# Fitting a nanobody to ribosomal protein bL9

This site on bL9, a protein of the bacterial large ribosomal subunit, mixes nonpolar side chains, exposed backbone and charges of both signs. A binder has to cover the greasy parts while compensating the polar groups for the water it displaces.

Target sequence: MEVILLKNVANLGVLGDKVKVRSGYGRNYLVPSGFAVSATAENLEAFEARRAELERAAAEVQAAAEARKSLLDGIRLTIARKAGDEGRLFGSVGASDVAAAAVEAGYEVDKTEVRLSSGPFRTTGEYEIALHLYTDVDAVIKLDIIPEA

Starting nanobody: QVQLQESGGGLVQPGGSLRLSCAASGFTLSNYNMSWVRQAPEKGLEWVSTISNGIGFTYYKDSVKGRFTVSRDNAKNTLYLQMNSLKPEDAAQYYCARVNDDRPPYEDSDGLLRGQGTQVTVSS

Predicted complex (target, then binder):
Amino acid sequence: MEVILLKNVANLGVLGDKVKVRSGYGRNYLVPSGFAVSATAENLEAFEARRAELERAAAEVQAAAEARKSLLDGIRLTIARKAGDEGRLFGSVGASDVAAAAVEAGYEVDKTEVRLSSGPFRTTGEYEIALHLYTDVDAVIKLDIIPEA
Amino acid sequence: QVQLQESGGGLVQPGGSLRLSCAASGFTLSNYNMSWVRQAPEKGLEWVSTISNGIGFTYYKDSVKGRFTVSRDNAKNTLYLQMNSLKPEDAAQYYCARVNDDRPPYEDSDGLLRGQGTQVTVSS
Repeated sequence: MEVILLKNVANLGVLGDKVKVRSGYGRNYLVPSGFAVSATAENLEAFEARRAELERAAAEVQAAAEARKSLLDGIRLTIARKAGDEGRLFGSVGASDVAAAAVEAGYEVDKTEVRLSSGPFRTTGEYEIALHLYTDVDAVIKLDIIPEA
Repeated sequence: QVQLQESGGGLVQPGGSLRLSCAASGFTLSNYNMSWVRQAPEKGLEWVSTISNGIGFTYYKDSVKGRFTVSRDNAKNTLYLQMNSLKPEDAAQYYCARVNDDRPPYEDSDGLLRGQGTQVTVSS
């Protein structure tokens, strides 16, 4: 199927590109996600009538994400948890806990932005965590999980 | 703080109507793709509808086309779902969600910005 991209999509194209994709990918991912619209005559007309507005809005979101990256990149958060022998936590530290720690430190971070590549943490230690802010915009933060006194 | 809050659910008879609202705070709703998803007991999230950022193209799951209408009021920073001709299979907890730019809106709840949901019950 042919679609018009409403944002930059990695390995596919940029905002405004008309691209041909497998129908399942278009109908089950791109369209439901709002990343593309079917390339019908009506949708092409609607897109072109508002192209400049869509491009401006996308640039604003990108710029806001880059500004957030500048504020968040390299920050250090601390979470204290009960730990047993060899620093094993009695529970775990997940995305919600990281986001909560960031908010307590005065940063605007949402759990949906926290990427834990190996899942929740189960030991004390020093970790690096990616925050996904927007397409191709990530901040890397540092997390210290320390034992509770 | 970014937040979504759904309201407008309730009990209706088959064939009835409800209008759900989703108030957004902490971000400009029209800069993001927004979705309605729903979850019946012991089932995963099911995608219902999406409205695209800026332009406002709308998309619907086939089973709700012609019955449901998604819309947005940018001045109130609020998303709506008008549900008409409700059926028993539409009964679910309904959530509005800000669509992630790296995954579809019907993936499991981790990684979606969504509110607490609002219950829609359809009974004869």

All structures and binding effects here are inferred by computation, not measured. Residues are numbered sequentially along each chain, not by an antibody scheme. Every edit is to the binder, and each design is built from and compared with the running best, initially the starting nanobody.

## CDR2 and neighbouring CDR1

Problem: Design 1 combines N53L and F57D in CDR2. Binder N53 grazes target L54, while binder F57 rests against target L6, V37 and A46. How does predicted affinity respond?

Solution: It is lower, and the start remains the running best. The model finds no reliable pose. A charge facing nonpolar side chains is a plausible cause, though the edits are not tested separately.

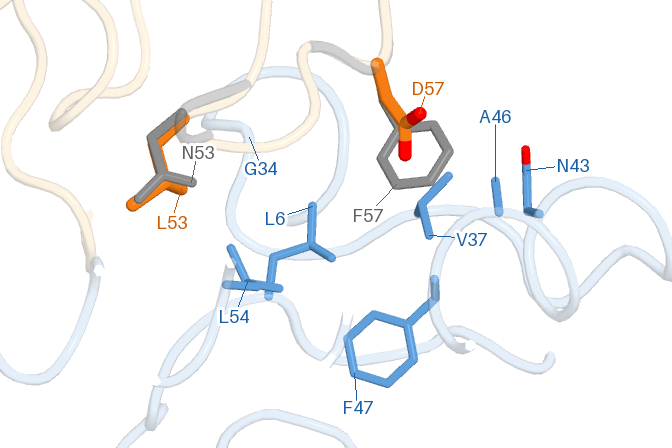
F57D and N53L, overlaid on the earlier pose near target L6, V37, A46 and L54, with old side chains gray, new ones orange and target residues blue. Here and below, any dashes link polar atoms that lie close in one sampled model; the text counts only contacts that most of the models share.

Problem: Design 2 makes S35R in CDR1 and T50L in CDR2. Binder S35 only brushes target P32, whereas binder T50 lies against that proline and hydrogen-bonds to its backbone. What follows?

Solution: The design is predicted to bind far more weakly and is dropped. Its placement is uncertain, but leucine cannot supply threonine's hydrogen bond, and either larger side chain may crowd the proline.

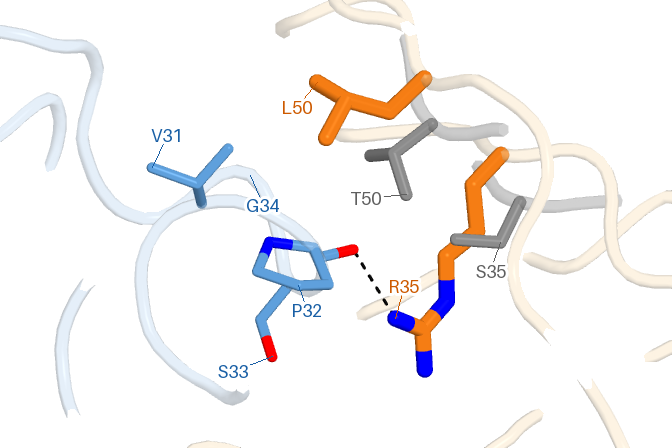
T50L and S35R beside target V31, P32, S33 and G34.

## Along CDR3

Problem: Design 3 shortens two CDR3 side chains with E107D and L112V. Binder E107 has no consistent target contact, and binder L112 just reaches target T112. Does the trimming matter?

Solution: The pair is predicted to be beneficial, and both edits enter the running best. Binder D107 still lacks a steady partner and V112 remains marginal, so the contacts do not explain the gain.

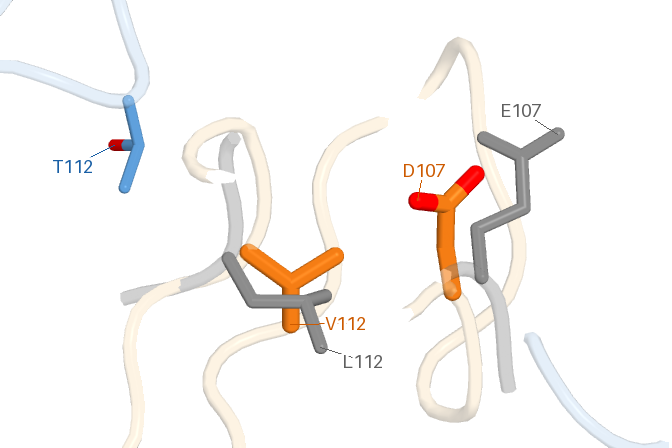
L112V and E107D, shown with target T112.

Problem: Design 4 makes V99P and N100D in CDR3. Binder V99 sits against target S33 and F35, and binder N100 hydrogen-bonds to the backbone of target T112. What is the effect?

Solution: The modelled interaction gets weaker, so neither edit stays. Binder D100 forms a salt bridge with target R115, but binder P99 hardly meets target S33. Binder R98 loses its salt bridge to target D110, and CDR2 loses some packing. Proline may distort the loop at a cost the new charge pair cannot repay.

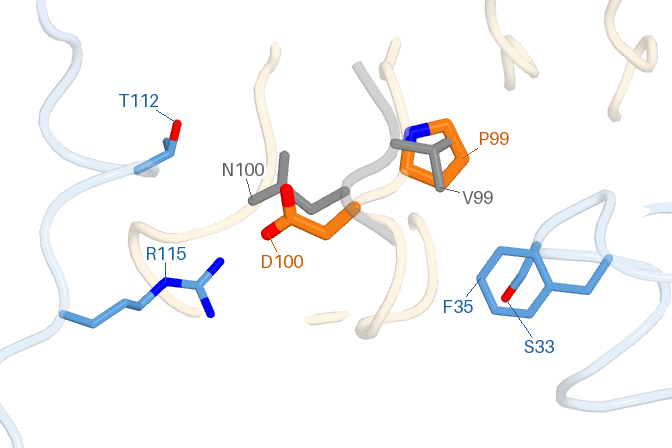
N100D and V99P among target S33, F35, T112 and R115.

## The CDR2 tip and the CDR3 flanks

Problem: Design 5 pairs I55L in CDR2 with R103Q in CDR3. Binder I55 leans on R50, E53 and L54 in a target helix, and binder R103 lies near the similarly charged target R115. How does it fare?

Solution: The pair is predicted to be about neutral, and the running best stands. Binder L55 keeps target R50 and L54, while binder Q103 removes the like-charge pairing but makes only faint contacts. Gains elsewhere, including binder F57 against target V37, may be offset by lost packing between binder Y106 and target N28.

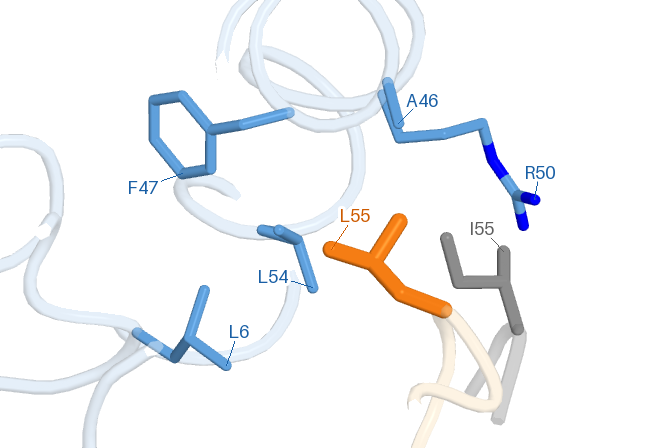
I55L near target L6, F47, R50 and L54, with the old binder overlaid on the new pose.

Problem: Design 6 makes I55D and F57L. Binder I55 touches target R50, E53 and L54, and binder F57 covers target L6 and A46. What does the model predict?

Solution: Predicted affinity is much lower, and the edits are discarded. No dependable pose emerges. Aspartate may be costly to bury near target E53 and L54, and leucine may fill the ring's space poorly.

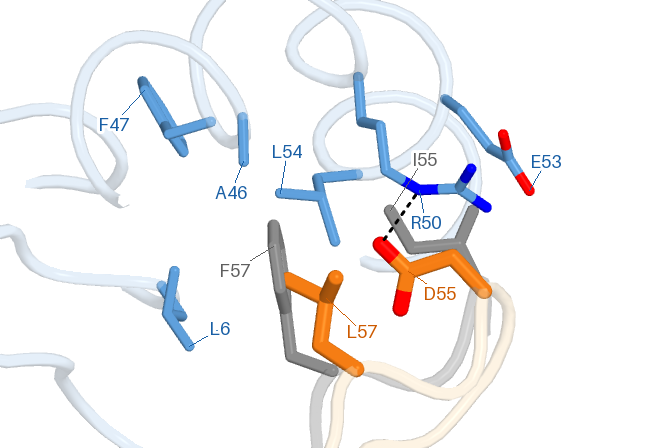
I55D and F57L facing target L6, A46, R50, E53 and L54.

Problem: Design 7 introduces N100Y and V112H in CDR3. Binder N100 hydrogen-bonds to the backbone of target T112, a residue that binder V112 skims. What do two rings do here?

Solution: By the model, the design is far less likely to bind, and it is set aside. Binder Y100 trades the hydrogen bond for packing against target T112, and binder H112 stays peripheral. The rings may be too bulky, although the contacts hardly account for so large a loss.

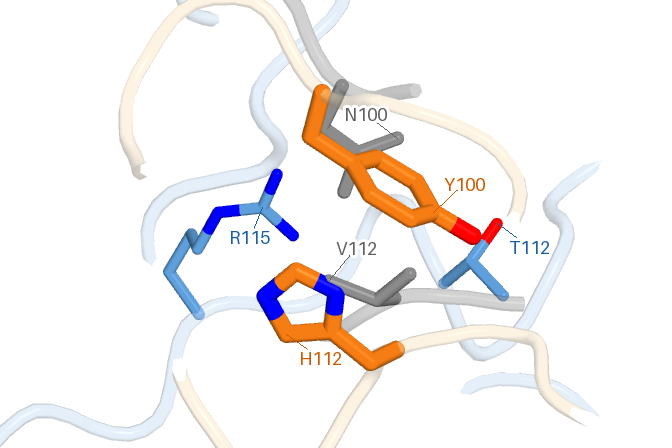
N100Y and V112H near target T112 and R115.

Problem: Design 8 combines I55L with V112A. Binder I55 lies along target R50, E53 and L54, while binder V112 makes glancing contact with target T112. Which way does the prediction go?

Solution: This design is predicted to bind more tightly and becomes the running best. Binder L55 meets target L6, R50 and L54, and binder A112 brushes target K111 and T112. Binder G54 and Y59 gain hydrogen bonds to target R50 and the target A36 backbone, respectively, and binder F57 reaches target V37. CDR2 may be better seated, but I55L also appears in the neutral design 5, so it cannot take sole credit.

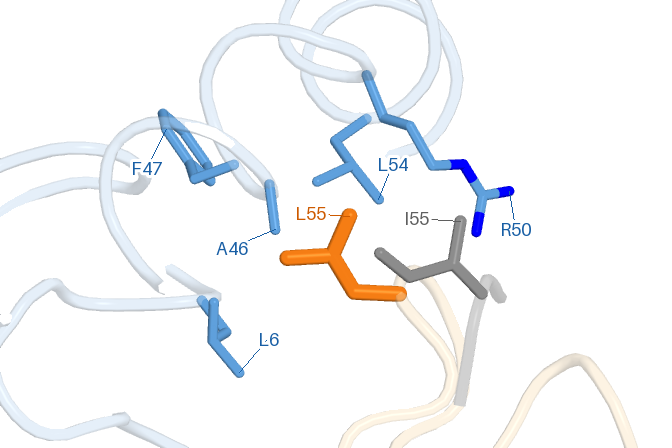
I55L beside target L6, R50 and L54, with the old binder overlaid on the new pose.

## The charged positions of CDR3

Problem: Design 9 makes V99P and R103I. Binder V99 contacts target S33 and F35, and binder R103 presses against target R115 despite their shared charge. What results?

Solution: The pair is predicted to be strongly deleterious and is not kept. The model cannot place the binder with confidence. Both designs containing V99P lose ground, which casts suspicion on proline's constrained backbone without isolating it.

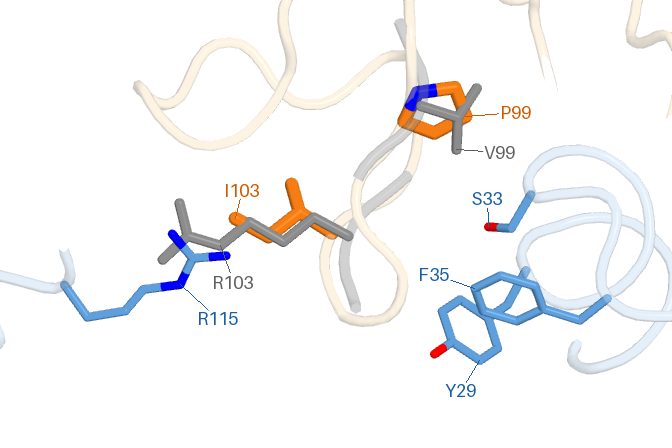
R103I and V99P with target Y29, S33, F35 and R115.

Problem: Design 10 carries R98S and G111W. Binder R98 forms a salt bridge with target D110 and a hydrogen bond with target T112. Binder G111 lightly touches target A95, K111 and T112. How does the exchange turn out?

Solution: The modelled interaction gets much weaker, leaving the running best unchanged. The pose is unresolved. Serine cannot replace the salt bridge, and tryptophan may not fit where glycine does.

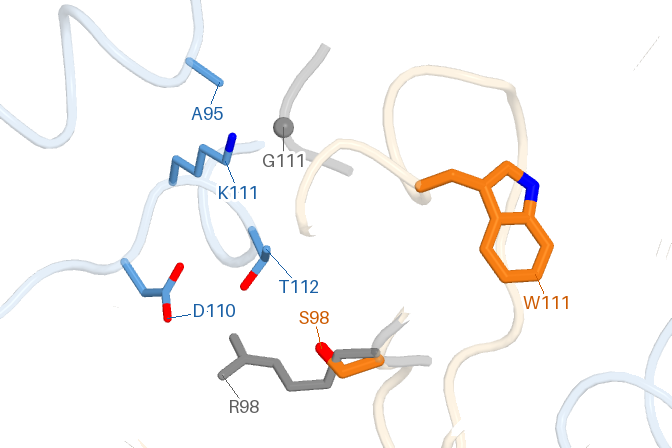
G111W and R98S overlaid on the earlier pose, with target A95, D110, K111 and T112.

Problem: Design 11 makes D102W and R103E. Binder D102 pairs with target R115, touches target H132 and hydrogen-bonds through its backbone to target Y29. Binder R103 also adjoins target R115. What happens when the negative charge moves one place along?

Solution: Predicted affinity is far lower, and both edits are dropped. With no trustworthy pose, one inference is that the acid is needed precisely at binder position 102; tryptophan's bulk could also be responsible.

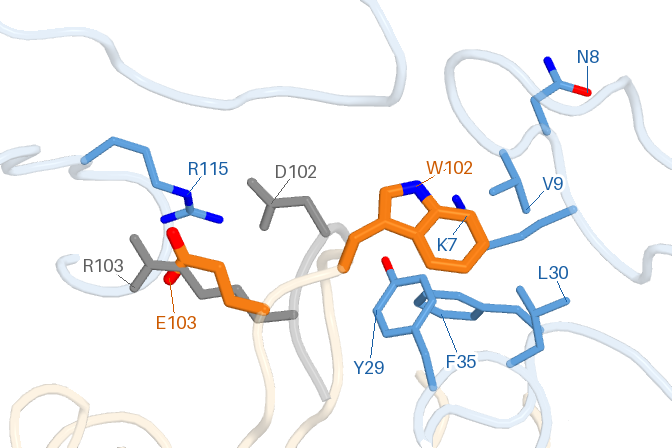
D102W and R103E overlaid on the earlier pose, near target K7, Y29, F35 and R115.

## The CDR2 face

Problem: Design 12 makes L55I and F57A. Binder L55 contacts target L6, R50 and L54, and binder F57 contacts target L6, V37 and A46. How does it compare?

Solution: It is predicted to bind much more weakly and is not carried forward. Binder I55 retains target R50 and L54, but binder A57 has no lasting contact, and binder Y59 loses its hydrogen bond. Removing the ring probably uncovers the nonpolar patch, consistent with the other designs that replace F57.

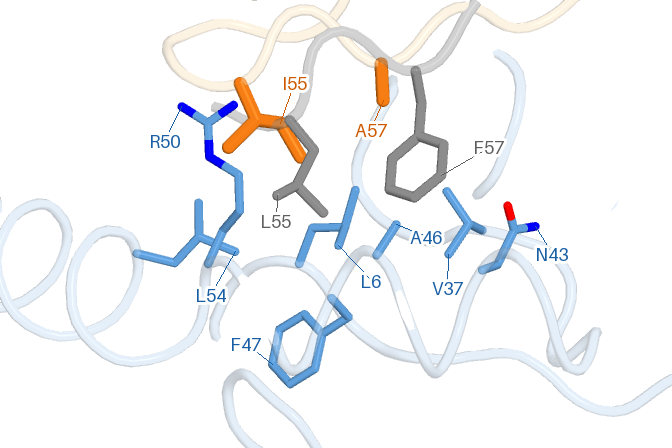
L55I and F57A opposite target L6, V37, A46, R50 and L54.

Problem: Design 13 has the single edit S52N. Binder S52 makes no regular contact with the target. What does a longer polar side chain do?

Solution: The edit is predicted to be beneficial and joins the running best. Binder N52 hydrogen-bonds to the backbone of target G34, and binder T50 gains packing against target P32. The credit belongs to this edit, probably because the amide spans a gap that serine cannot.

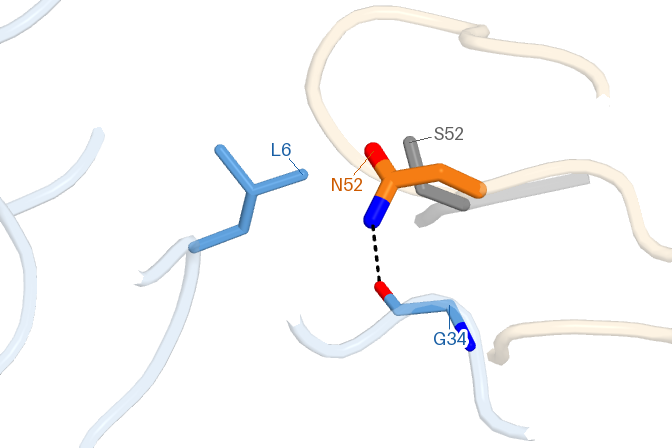
S52N with target L6 and G34.

Problem: Design 14 combines T50Y with N100K in CDR3. Binder T50 touches target P32 and hydrogen-bonds to its backbone, while binder N100 now only grazes target F35, T112 and R115. What is expected?

Solution: The design is far less likely to bind, by the model, and is discarded. No clear pose is found. Tyrosine may overfill the space beside the proline, and lysine may be repelled by target R115.

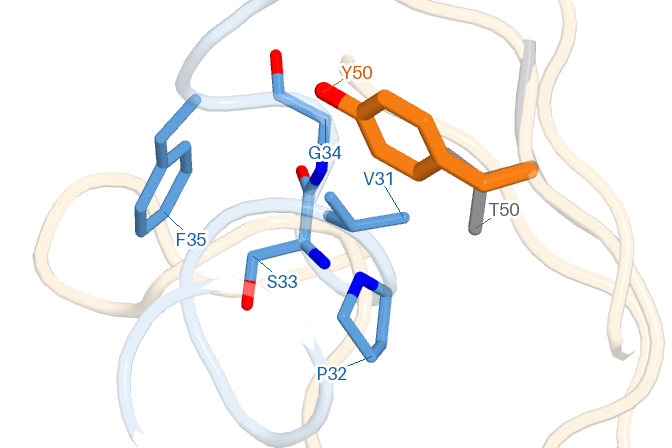
T50Y overlaid on the earlier pose, beside target V31 through F35.

Problem: Design 15 makes T50F and Y59F in CDR2. Binder T50 hydrogen-bonds to the backbone of target P32. Binder Y59 does likewise with target A36 and lies against target V31, G34 and A36. How do two phenylalanines compare?

Solution: The modelled interaction gets far weaker, and the running best holds. The binding geometry is uncertain, but both edits remove a hydroxyl that bonds to target backbone. Crowding may contribute too, since every larger replacement for binder T50 accompanies a large loss.

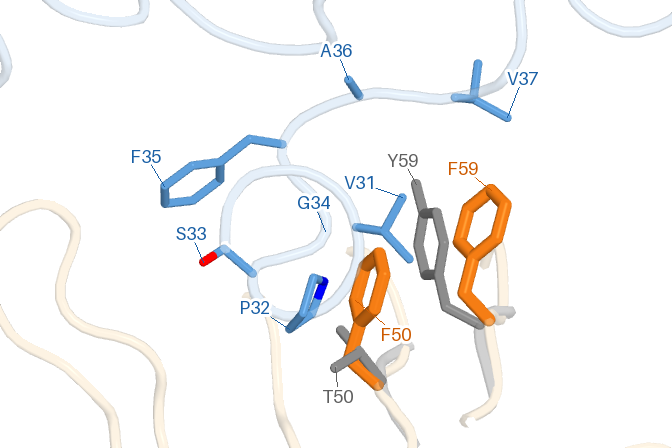
Y59F and T50F overlaid on the earlier pose, along target V31 through V37.

## CDR3 and the CDR2 turn

Problem: Design 16 makes D102S and D110V in CDR3. Binder D102 forms a salt bridge with target R115 and touches target H132. Binder D110 rests on target G94 and A95, hydrogen-bonding to the latter's backbone. What follows from removing both acids?

Solution: The edits are predicted to be strongly deleterious, and neither is kept. The model settles on no firm pose. Losing the salt bridge, the hydrogen bond or both is the likely cause.

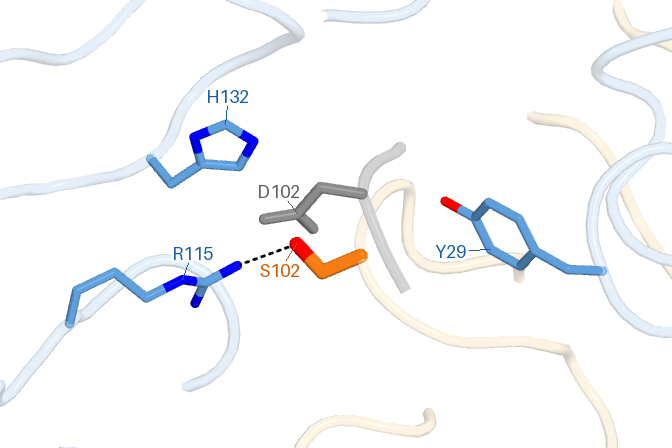
D102S near target Y29, R115 and H132.

Problem: Design 17 makes G54A in CDR2 and N100M in CDR3. The backbone of binder G54 hydrogen-bonds to target R50, and binder N100 skims target F35, T112 and R115. What is the outcome?

Solution: Predicted affinity is higher, and both edits enter the running best. Binder A54 preserves the hydrogen bond, binder M100 settles against target T112, and binder R103 stops pressing on target R115. Flexible methionine may fit where a ring or a charge does not, and alanine may steady the turn, but their contributions are not separated.

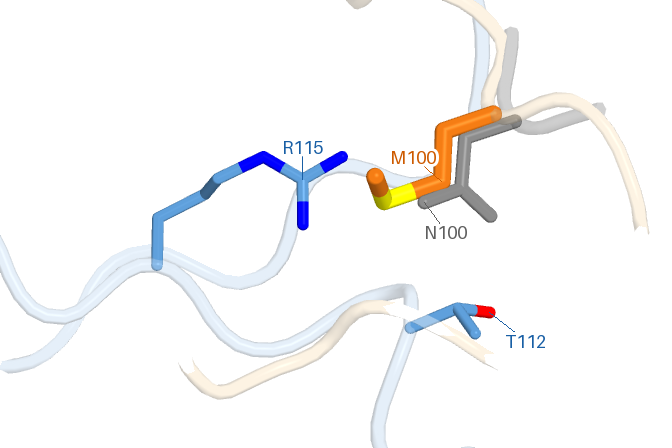
N100M with target T112 and R115.

## The whole interface

Design 17 is the overall best and is predicted to bind far more tightly than the start, with a confidently modelled interface. Its net edits are S52N, G54A, I55L, N100M, E107D and L112A.

Final sequence: QVQLQESGGGLVQPGGSLRLSCAASGFTLSNYNMSWVRQAPEKGLEWVSTINNALGFTYYKDSVKGRFTVSRDNAKNTLYLQMNSLKPEDAAQYYCARVMDDRPPYDDSDGALRGQGTQVTVSS

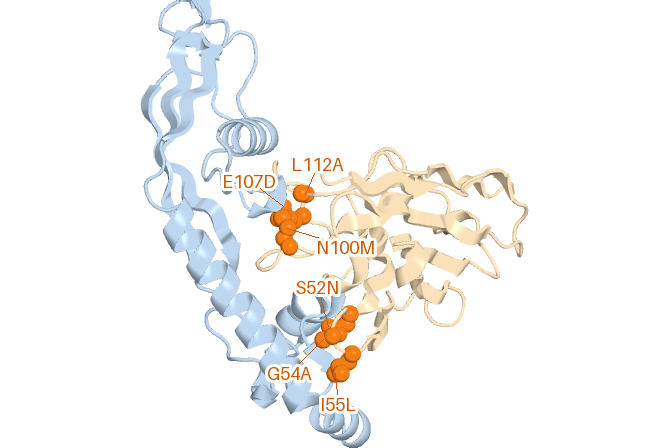
The final complex, with the target pale blue, the binder pale orange and side chains that differ from the start as orange spheres.

Along the target backbone from P32 to A36, the predictions favor hydrogen-bonding side chains of suitable reach: binder N33, a compact T50, N52 and Y59. Over the patch around target L6, V37 and L54, they favor nonpolar cover, with an aliphatic residue at binder position 55 and an aromatic ring at 57.

In CDR3 they favor matched charges: binder R98 with target D110, binder D101 with target K7, and binder D102 with target R115. Binder D110 bonds to target backbone, binder V99 and M100 supply packing, and small residues appear to suit binder positions 111 and 112.

Most of these preferences rest on paired edits. With that caution, the predictions argue against bulk at binder positions 50 and 111, acids at 55 or 57, proline at 99, and removal of the F57 ring or the side chains that form these hydrogen bonds and salt bridges.